Student: Which surface does this nanobody cover on its target, the UPF0235 protein GX267_09580 from Fibrobacter sp.?

The target sequence is: MKNCSIEIRLKPRAKKDQIQLSEDGTLEVSVTSPPVDNKANQHLIKLLADKLDLPKRSLEIIRGEHCRNKVISVEGLSGDEIIQRLKQ

The starting nanobody is: QVQLVESGGGLVQAGGSLRLSCAASGSTSYIITMGWYRQAPGKERELVAAIQFVFDSTYYADSVKGRFTISRDNAKNTVYLQMNSLKPEDTAVYYCAAKTITAFSPYWGQGTQVTVSS

Predicted starting complex, target first:
Amino acid sequence: MKNCSIEIRLKPRAKKDQIQLSEDGTLEVSVTSPPVDNKANQHLIKLLADKLDLPKRSLEIIRGEHCRNKVISVEGLSGDEIIQRLKQ
Amino acid sequence: QVQLVESGGGLVQAGGSLRLSCAASGSTSYIITMGWYRQAPGKERELVAAIQFVFDSTYYADSVKGRFTISRDNAKNTVYLQMNSLKPEDTAVYYCAAKTITAFSPYWGQGTQVTVSS
């Protein structure tokens, strides 16, 4: 069973939704939703699930629920497959 | 795991050029960014240049823009730093770094010394 944990940095209240790499190589996810607990996190999960072509249930925040820096568990893809889908 | 080996450092006169190489081995398919940091004696390590494997973009510190170029050989897991118009303040140990999508901390090479004499 494929499962890969990835580190991301969430940027709420952004001008637009986007997924980028920072200068230091951190995967940054910008969402327009406000930084109130569940709204920005739910938006992060939906945006990332859509980009990776996975159901939302395959992604879970396993660390940093209330922090900018988060660890996301991704079920169903290897690290290689995640990278390939991010390139698309 | 990823191993990084730097080469190409040395002594060069101001105005000269050097080309650094960094060869990556191991689990290289997980790499999302590679870059070069430098550290002069008594100073903190600073990011000099980076190349992103996912979004095909590059970053340069302001102090090296227009003089340094980072590039990648796609057929090899190797990145290069072409350093032109070198200045004495570029003197430092240069470290290759790689970040994977799964690791929280970068992997580091051993460093290669660059010394620019006036």
């Amino acid at each position: 069973m494929k499962n890969c944990s990835i580190e991301i940095r969430l940027k709420p209240r952004a001008k637009k939704d986007q997924i980028q790499l920072s200068e230091d190589g951190t995967l940054e996810v910008s969402v327009t939703s406000p930084p109130v607990d569940n709204k920005a996190n739910q938006h992060l999960i939906k945006l990332l699930a859509d980009k990776l072509d996975l159901p939302k249930r395959s992604l879970e925040i396993i660390r940093g629920e209330h922090c900018r820096n988060k660890v996301i568990s991704v079920e169903g893809l290897s690290g290689d497959e995640i990278i390939q889908r991010l390139k698309q | 795991q990823v191993q990084l080996v730097e080469s190409g450092g040395g002594l060069v006169q101001a105005g000269g050029s050097l080309r650094l190489s960094c060869a990556a081995s191991g689990s290289t398919s997980y790499i999302i960014t590679m870059g070069w940091y430098r550290q002069a004696p008594g100073k903190e390590r600073e990011l000099v240049a980076a190349i992103q494997f996912v979004f095909d973009s590059t970053y340069y510190a302001d102090s090296v823009k227009g003089r340094f170029t980072i590039s990648r050989d796609n057929a090899k897991n190797t990145v290069y730093l072409q350093m032109n118009s070198l200045k004495p303040e570029d003197t430092a140990v240069y470290y290759c770094a790689a970040k994977t999508i799964t690791a929280f901390s970068p992997y580091w090479g051993q460093g290669t010394q660059v010394t620019v004499s006036s």

Tutor: It covers a target helix from G79 to K87, the neighboring strands around I6, L21 and L27, and a loop carrying E23 and D24. Numbering runs sequentially along each chain and follows no antibody scheme. All structures and outcomes here are computed predictions, untested by experiment. Each variant is made from the best design so far, the reference, and compared with it.

Student: What does I32Y do in the binder's CDR1?

Tutor: I32 rests against target L21 and I83. With tyrosine, predicted affinity falls sharply. No reliable binding pose emerges, perhaps because the ring is too bulky for the space between those hydrophobic side chains.

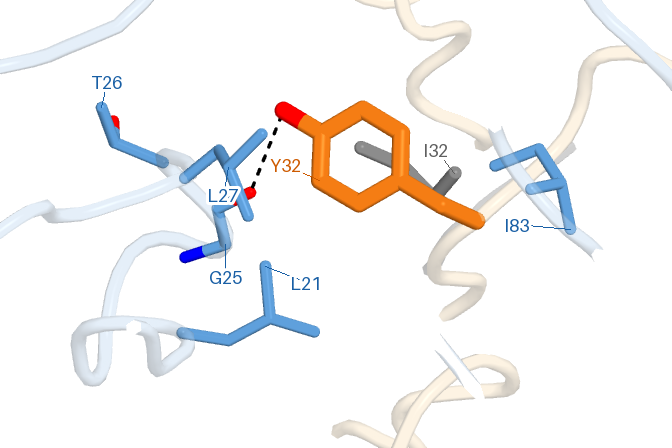
I32Y near target L21 and I83, with the old side chain gray, the new one orange and target residues blue. Each close-up shows one of several predicted models, with close polar atoms joined by dashes; the description keeps to bonds found in a majority of the models.

Student: What about Y30L+I101L?

Tutor: Y30 lies on target G79 and D80, and I101 in CDR3 meets target I6, I82 and I83. This variant ranks better and becomes the reference. L30 keeps only G79, while L101 adds G79 to the isoleucine's partners. Leucine may fit better between strand and helix, although either mutation could be responsible.

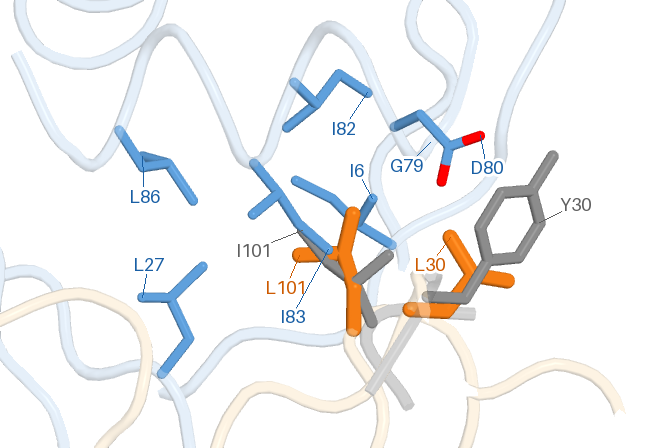
Y30L+I101L with target I6, G79, D80, I82 and I83.

Student: And L30Y+F55Y?

Tutor: L30 touches target G79, and F55 in CDR2 covers target I19, Q20 and L21. Predicted affinity decreases. Y30 still reaches G79, but Y55 loses I19. The added hydroxyl may suit this largely nonpolar patch poorly, or restoring Y30 may carry the cost.

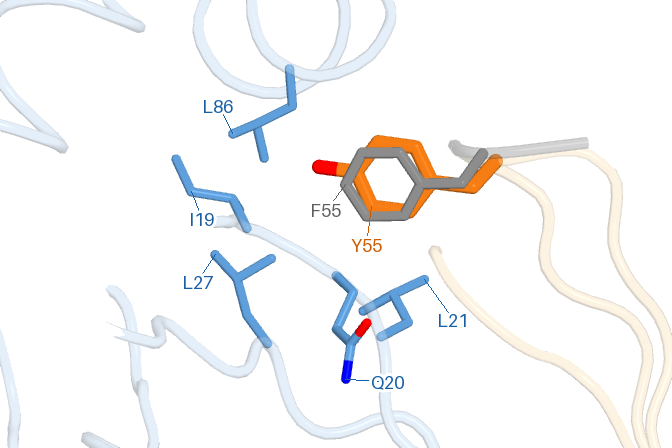
F55Y beside target I19, Q20 and L21.

Student: How does I32T+Q52K fare?

Tutor: I32 contacts target L21 and I83, while Q52 leans on L21 and hydrogen bonds to the target backbone at L21 and S22. The pair ranks worse. T32 trades I83 for a hydrogen bond to the backbone of target G25, and K52 loses the S22 bond. The new polar contact plausibly fails to repay the lost hydrophobic packing.

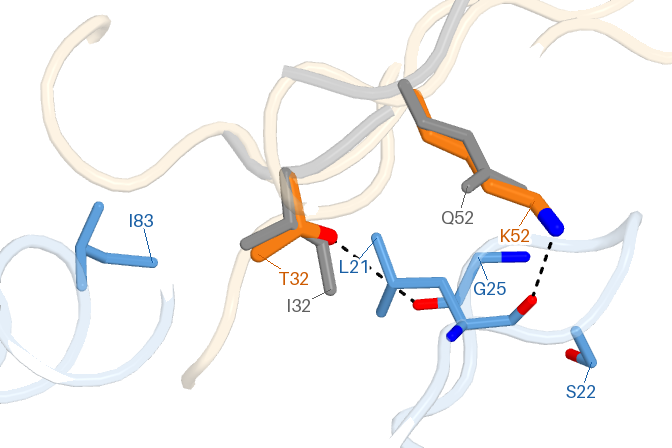
I32T+Q52K with target L21, S22, G25 and I83.

Student: What happens with I32L+V54R+F55Y+A103I?

Tutor: On the target, I32 meets L21 and I83, V54 meets L86 and K87, F55 spans I19 to L21, and A103 grazes E7. Predicted affinity falls steeply. The complex is too uncertain to read contacts from. Arginine beside the positive K87 is one suspect, but the mutations cannot be separated.

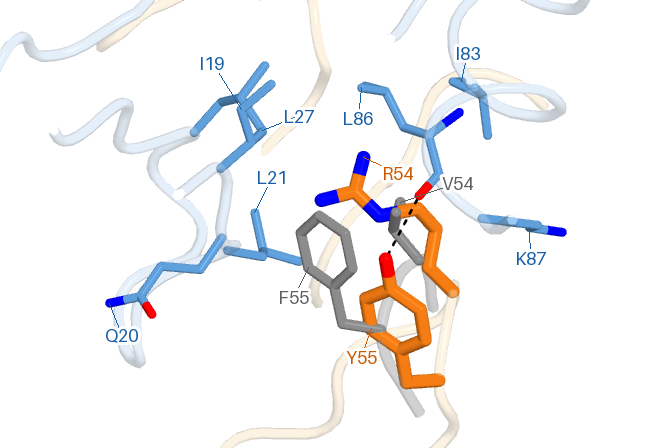
V54R+F55Y near target I19, L21, L86 and K87.

Student: And S29Y+I32M+L101M+T102Y?

Tutor: S29 hydrogen bonds to target D80, I32 and L101 sit on the hydrophobic patch around target I83, and T102 skims target C4, S5 and E7. The variant ranks far worse. Y29 touches D80 without the hydrogen bond, and Y102 rests on C4. Both methionines keep the old partners, and M101 makes a backbone hydrogen bond with E7. Losing the D80 bond or immobilizing flexible methionines may outweigh those additions.

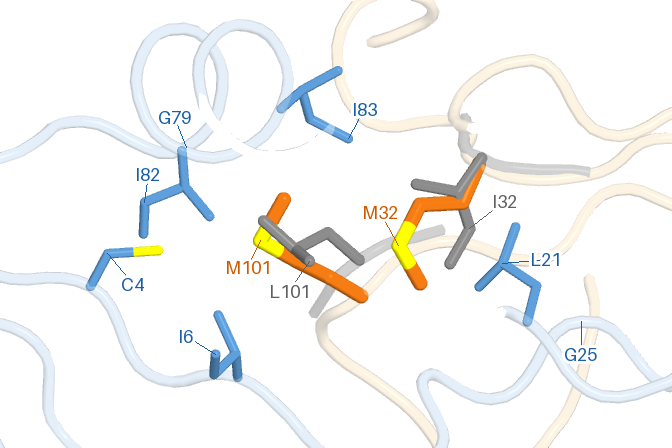
I32M+L101M among target I6, L21, G79, I82 and I83.

Student: What does F104A do?

Tutor: F104 in CDR3 lies against target E7 and N69, and its backbone hydrogen bonds to E7. Predicted affinity rises, making this the reference. A104 only brushes E7, and binder Q52 loses its bond to target S22, so the contacts don't explain the gain. A large ring may simply be awkward at this polar edge.

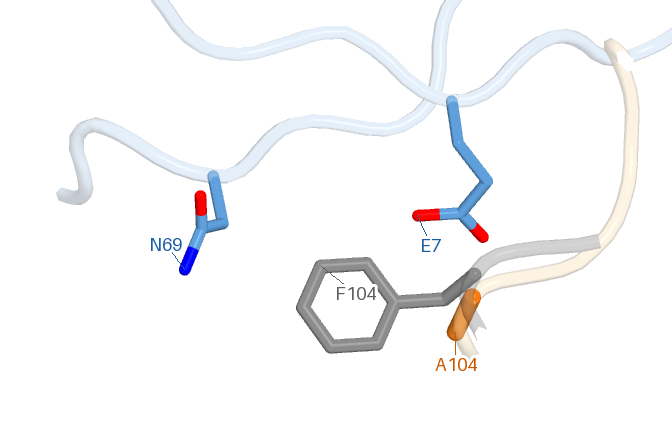
F104A beside target E7 and N69.

Student: How about S29E+L30M+F55D+L101F?

Tutor: S29 bonds to target D80, L30 touches G79, F55 covers Q20 and L21, and L101 nestles among I6, G79, I82 and I83, with a backbone bond to E7. There is a large decrease in predicted affinity, and no dependable pose. Possible causes include an acid beside D80, a charge on L21 and crowding at binder position 101.

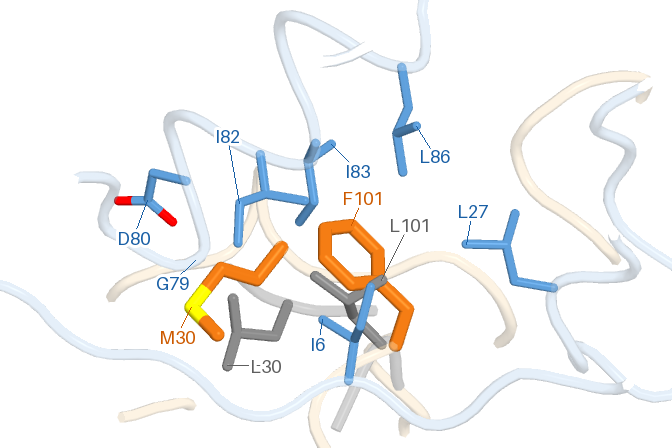
L30M+L101F with target I6, G79, D80, I82 and I83.

Student: And L30D alone?

Tutor: L30 sits on G79 of the target helix. Aspartate there ranks far worse. D30 makes only glancing contact with target I83, although binder Q52 regains its S22 bond. The likely penalty is lost packing, together with a negative charge near target D80.

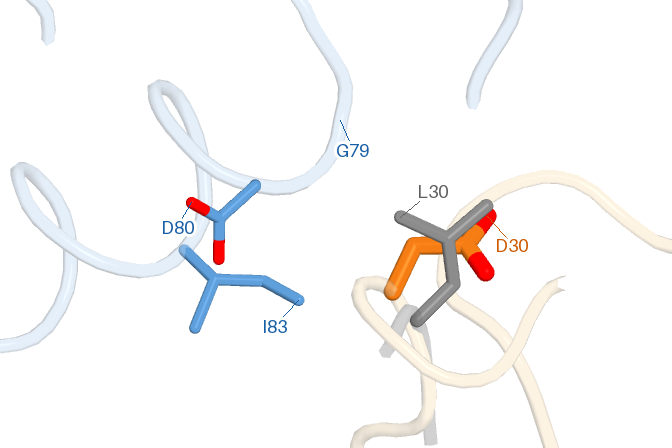
L30D near target G79, D80 and I83.

Student: What comes of Q52F+F55L?

Tutor: Both original residues touch target L21, and F55 also touches Q20. Predicted affinity falls a long way. The replacements keep those partners, and binder T33 gains a bond to the backbone of target G25. However, binder I32, L47 and K99 lose their packing against L21, E23 and G25 respectively, which suggests that the nanobody shifts into a poorer fit.

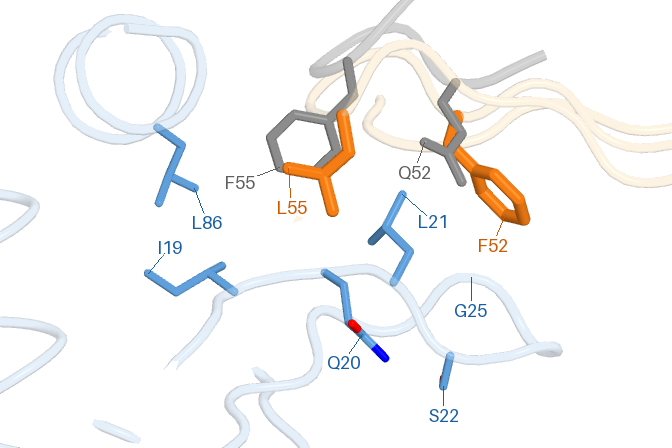
Q52F+F55L with target Q20, L21 and G25.

Student: What about F53L?

Tutor: F53 only grazes target K87. Predicted affinity is essentially unchanged, and the reference stays. L53 makes the same faint contact, so the ring probably contributes little.

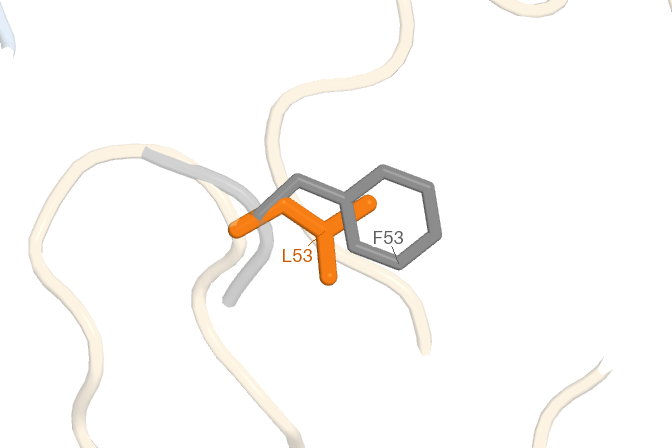
F53L, with no target residue near enough to be drawn.

Student: How does I32L+Q52K+S57G+A103R turn out?

Tutor: I32 contacts target L21 and I83, Q52 contacts L21, S57 has no consistent partner, and A103 skims E7. Predicted affinity increases, and all four mutations enter the reference. L32 and K52 rest on L21, G57 stays clear, and R103 hardly reaches E7. Elsewhere, binder V54, F55 and A104 gain packing against target I83, L86 and E7 respectively, so the loops may settle more snugly. No single mutation earns the credit. I32L and Q52K each appear earlier in losing combinations, which shows how little a group's result says about one member.

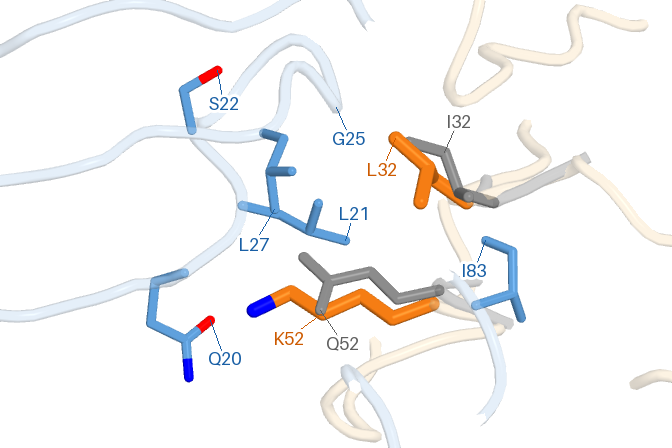
I32L+Q52K around target L21, S22, G25 and I83.

Student: What does L101H do?

Tutor: L101 fills the space between target I6, G79, I82 and I83, and its backbone pairs with E7. The variant ranks far worse and cannot be placed reliably on the target. A polar ring is probably a poor match for this hydrophobic pocket.

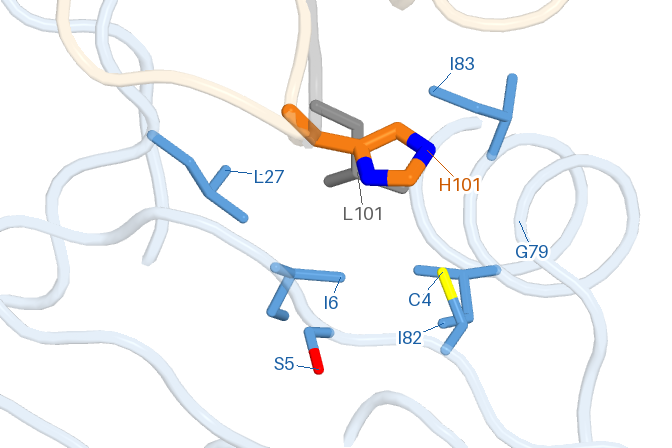
L101H laid onto the earlier design's pose, near target I6, G79, I82 and I83.

Student: And S29V+I31V+F53W+V54T?

Tutor: S29 bonds to target D80, I31 has no stable contact, F53 brushes K87, and V54 lies on I83, L86 and K87. Predicted affinity decreases greatly. V29 loses the hydrogen bond, T54 loses L86, and neither V31 nor W53 engages the target. Binder F55 also leaves target I19 and Q20, while L32 gains I83 and K99 gains D24. Removing a hydroxyl beside an acid and adding one on a hydrophobic patch could both hurt.

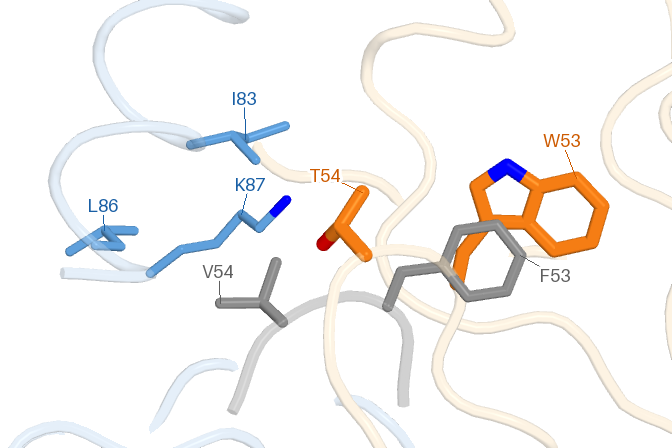
F53W+V54T beside target I83, L86 and K87.

Student: What about R103K?

Tutor: R103 has only marginal contact with target E7. The variant ranks about the same, so arginine stays. Lysine is just as loosely engaged, suggesting that neither forms an important charge pair.

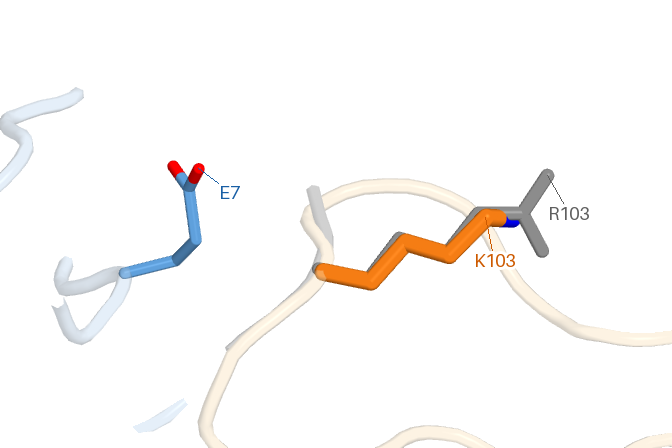
R103K next to target E7.

Student: How does K52P+T100V compare?

Tutor: K52 leans on target L21, and T100 has no regular partner. Predicted affinity holds level, and the reference is kept. P52 scarcely reaches L21, and V100 remains unengaged. Binder L32 picks up target I83, and V54 swaps L86 for L21, so neighbors may compensate for the lysine.

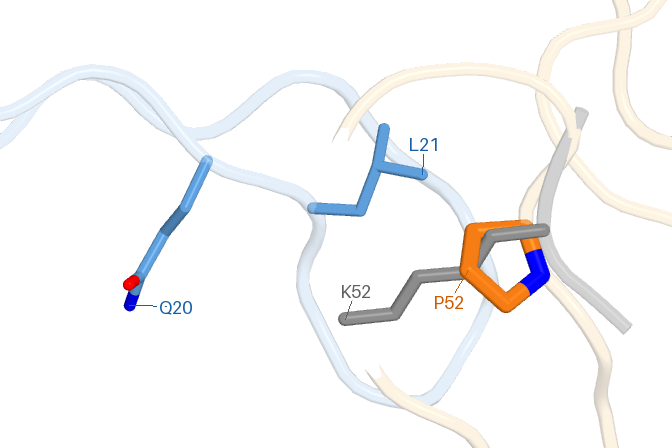
K52P beside target Q20 and L21.

Student: And T28I+K99R?

Tutor: T28 makes no lasting contact, and K99 rests on target G25. The ranking is about even, so neither mutation is kept. I28 stays free, while R99 keeps G25 and adds a salt bridge to target D24 and a hydrogen bond to its backbone. Such bonds may only just repay the cost of shedding water.

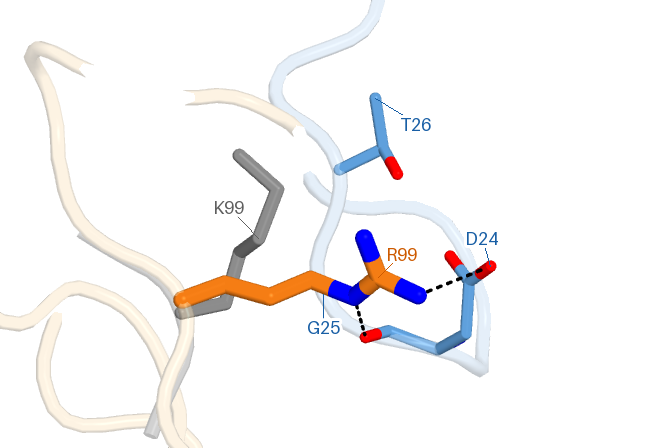
K99R with target D24, G25 and T26.

Student: Which design is best overall?

Tutor: The one carrying Y30L+I32L+Q52K+S57G+I101L+A103R+F104A. It ranks far better than the start, and its interface is confidently predicted.

Its sequence is: QVQLVESGGGLVQAGGSLRLSCAASGSTSLILTMGWYRQAPGKERELVAAIKFVFDGTYYADSVKGRFTISRDNAKNTVYLQMNSLKPEDTAVYYCAAKTLTRASPYWGQGTQVTVSS

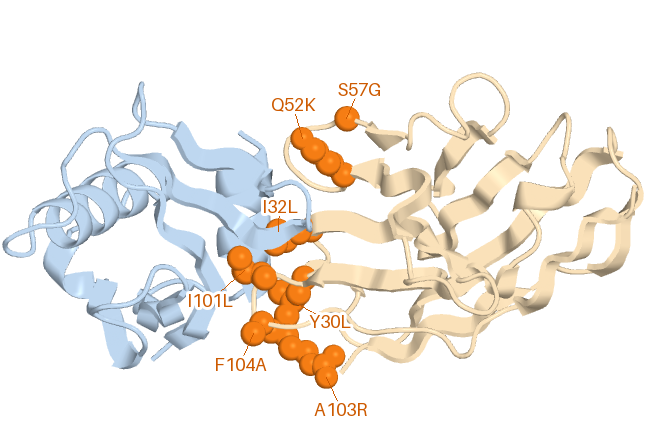
The final complex, with the target pale blue, the binder pale orange and side chains that differ from the start as orange spheres.

Student: So what does this target want from a binder?

Tutor: The predictions favor well-fitted hydrophobic side chains across its helix and strands. Binder L101 occupies the pocket of target I6, G79, I82 and I83, with a backbone bond to E7. L30 covers target G79, L32 meets L21, and V54 lies along I83, L86 and K87. The ring of F55 spans target I19 to L21, L27 and L86.

At the rim, they favor a small residue at binder position 104 and retain S29, which hydrogen bonds to target D80. The evidence for S29, V54 and F55 comes only from combined mutations. Binder positions 52, 53, 99 and 103 tolerate some change, and an added salt bridge to target D24 brings no evident predicted gain. The clearest things to avoid are an acid at binder position 30, a bulky ring at 32 and a polar ring at 101.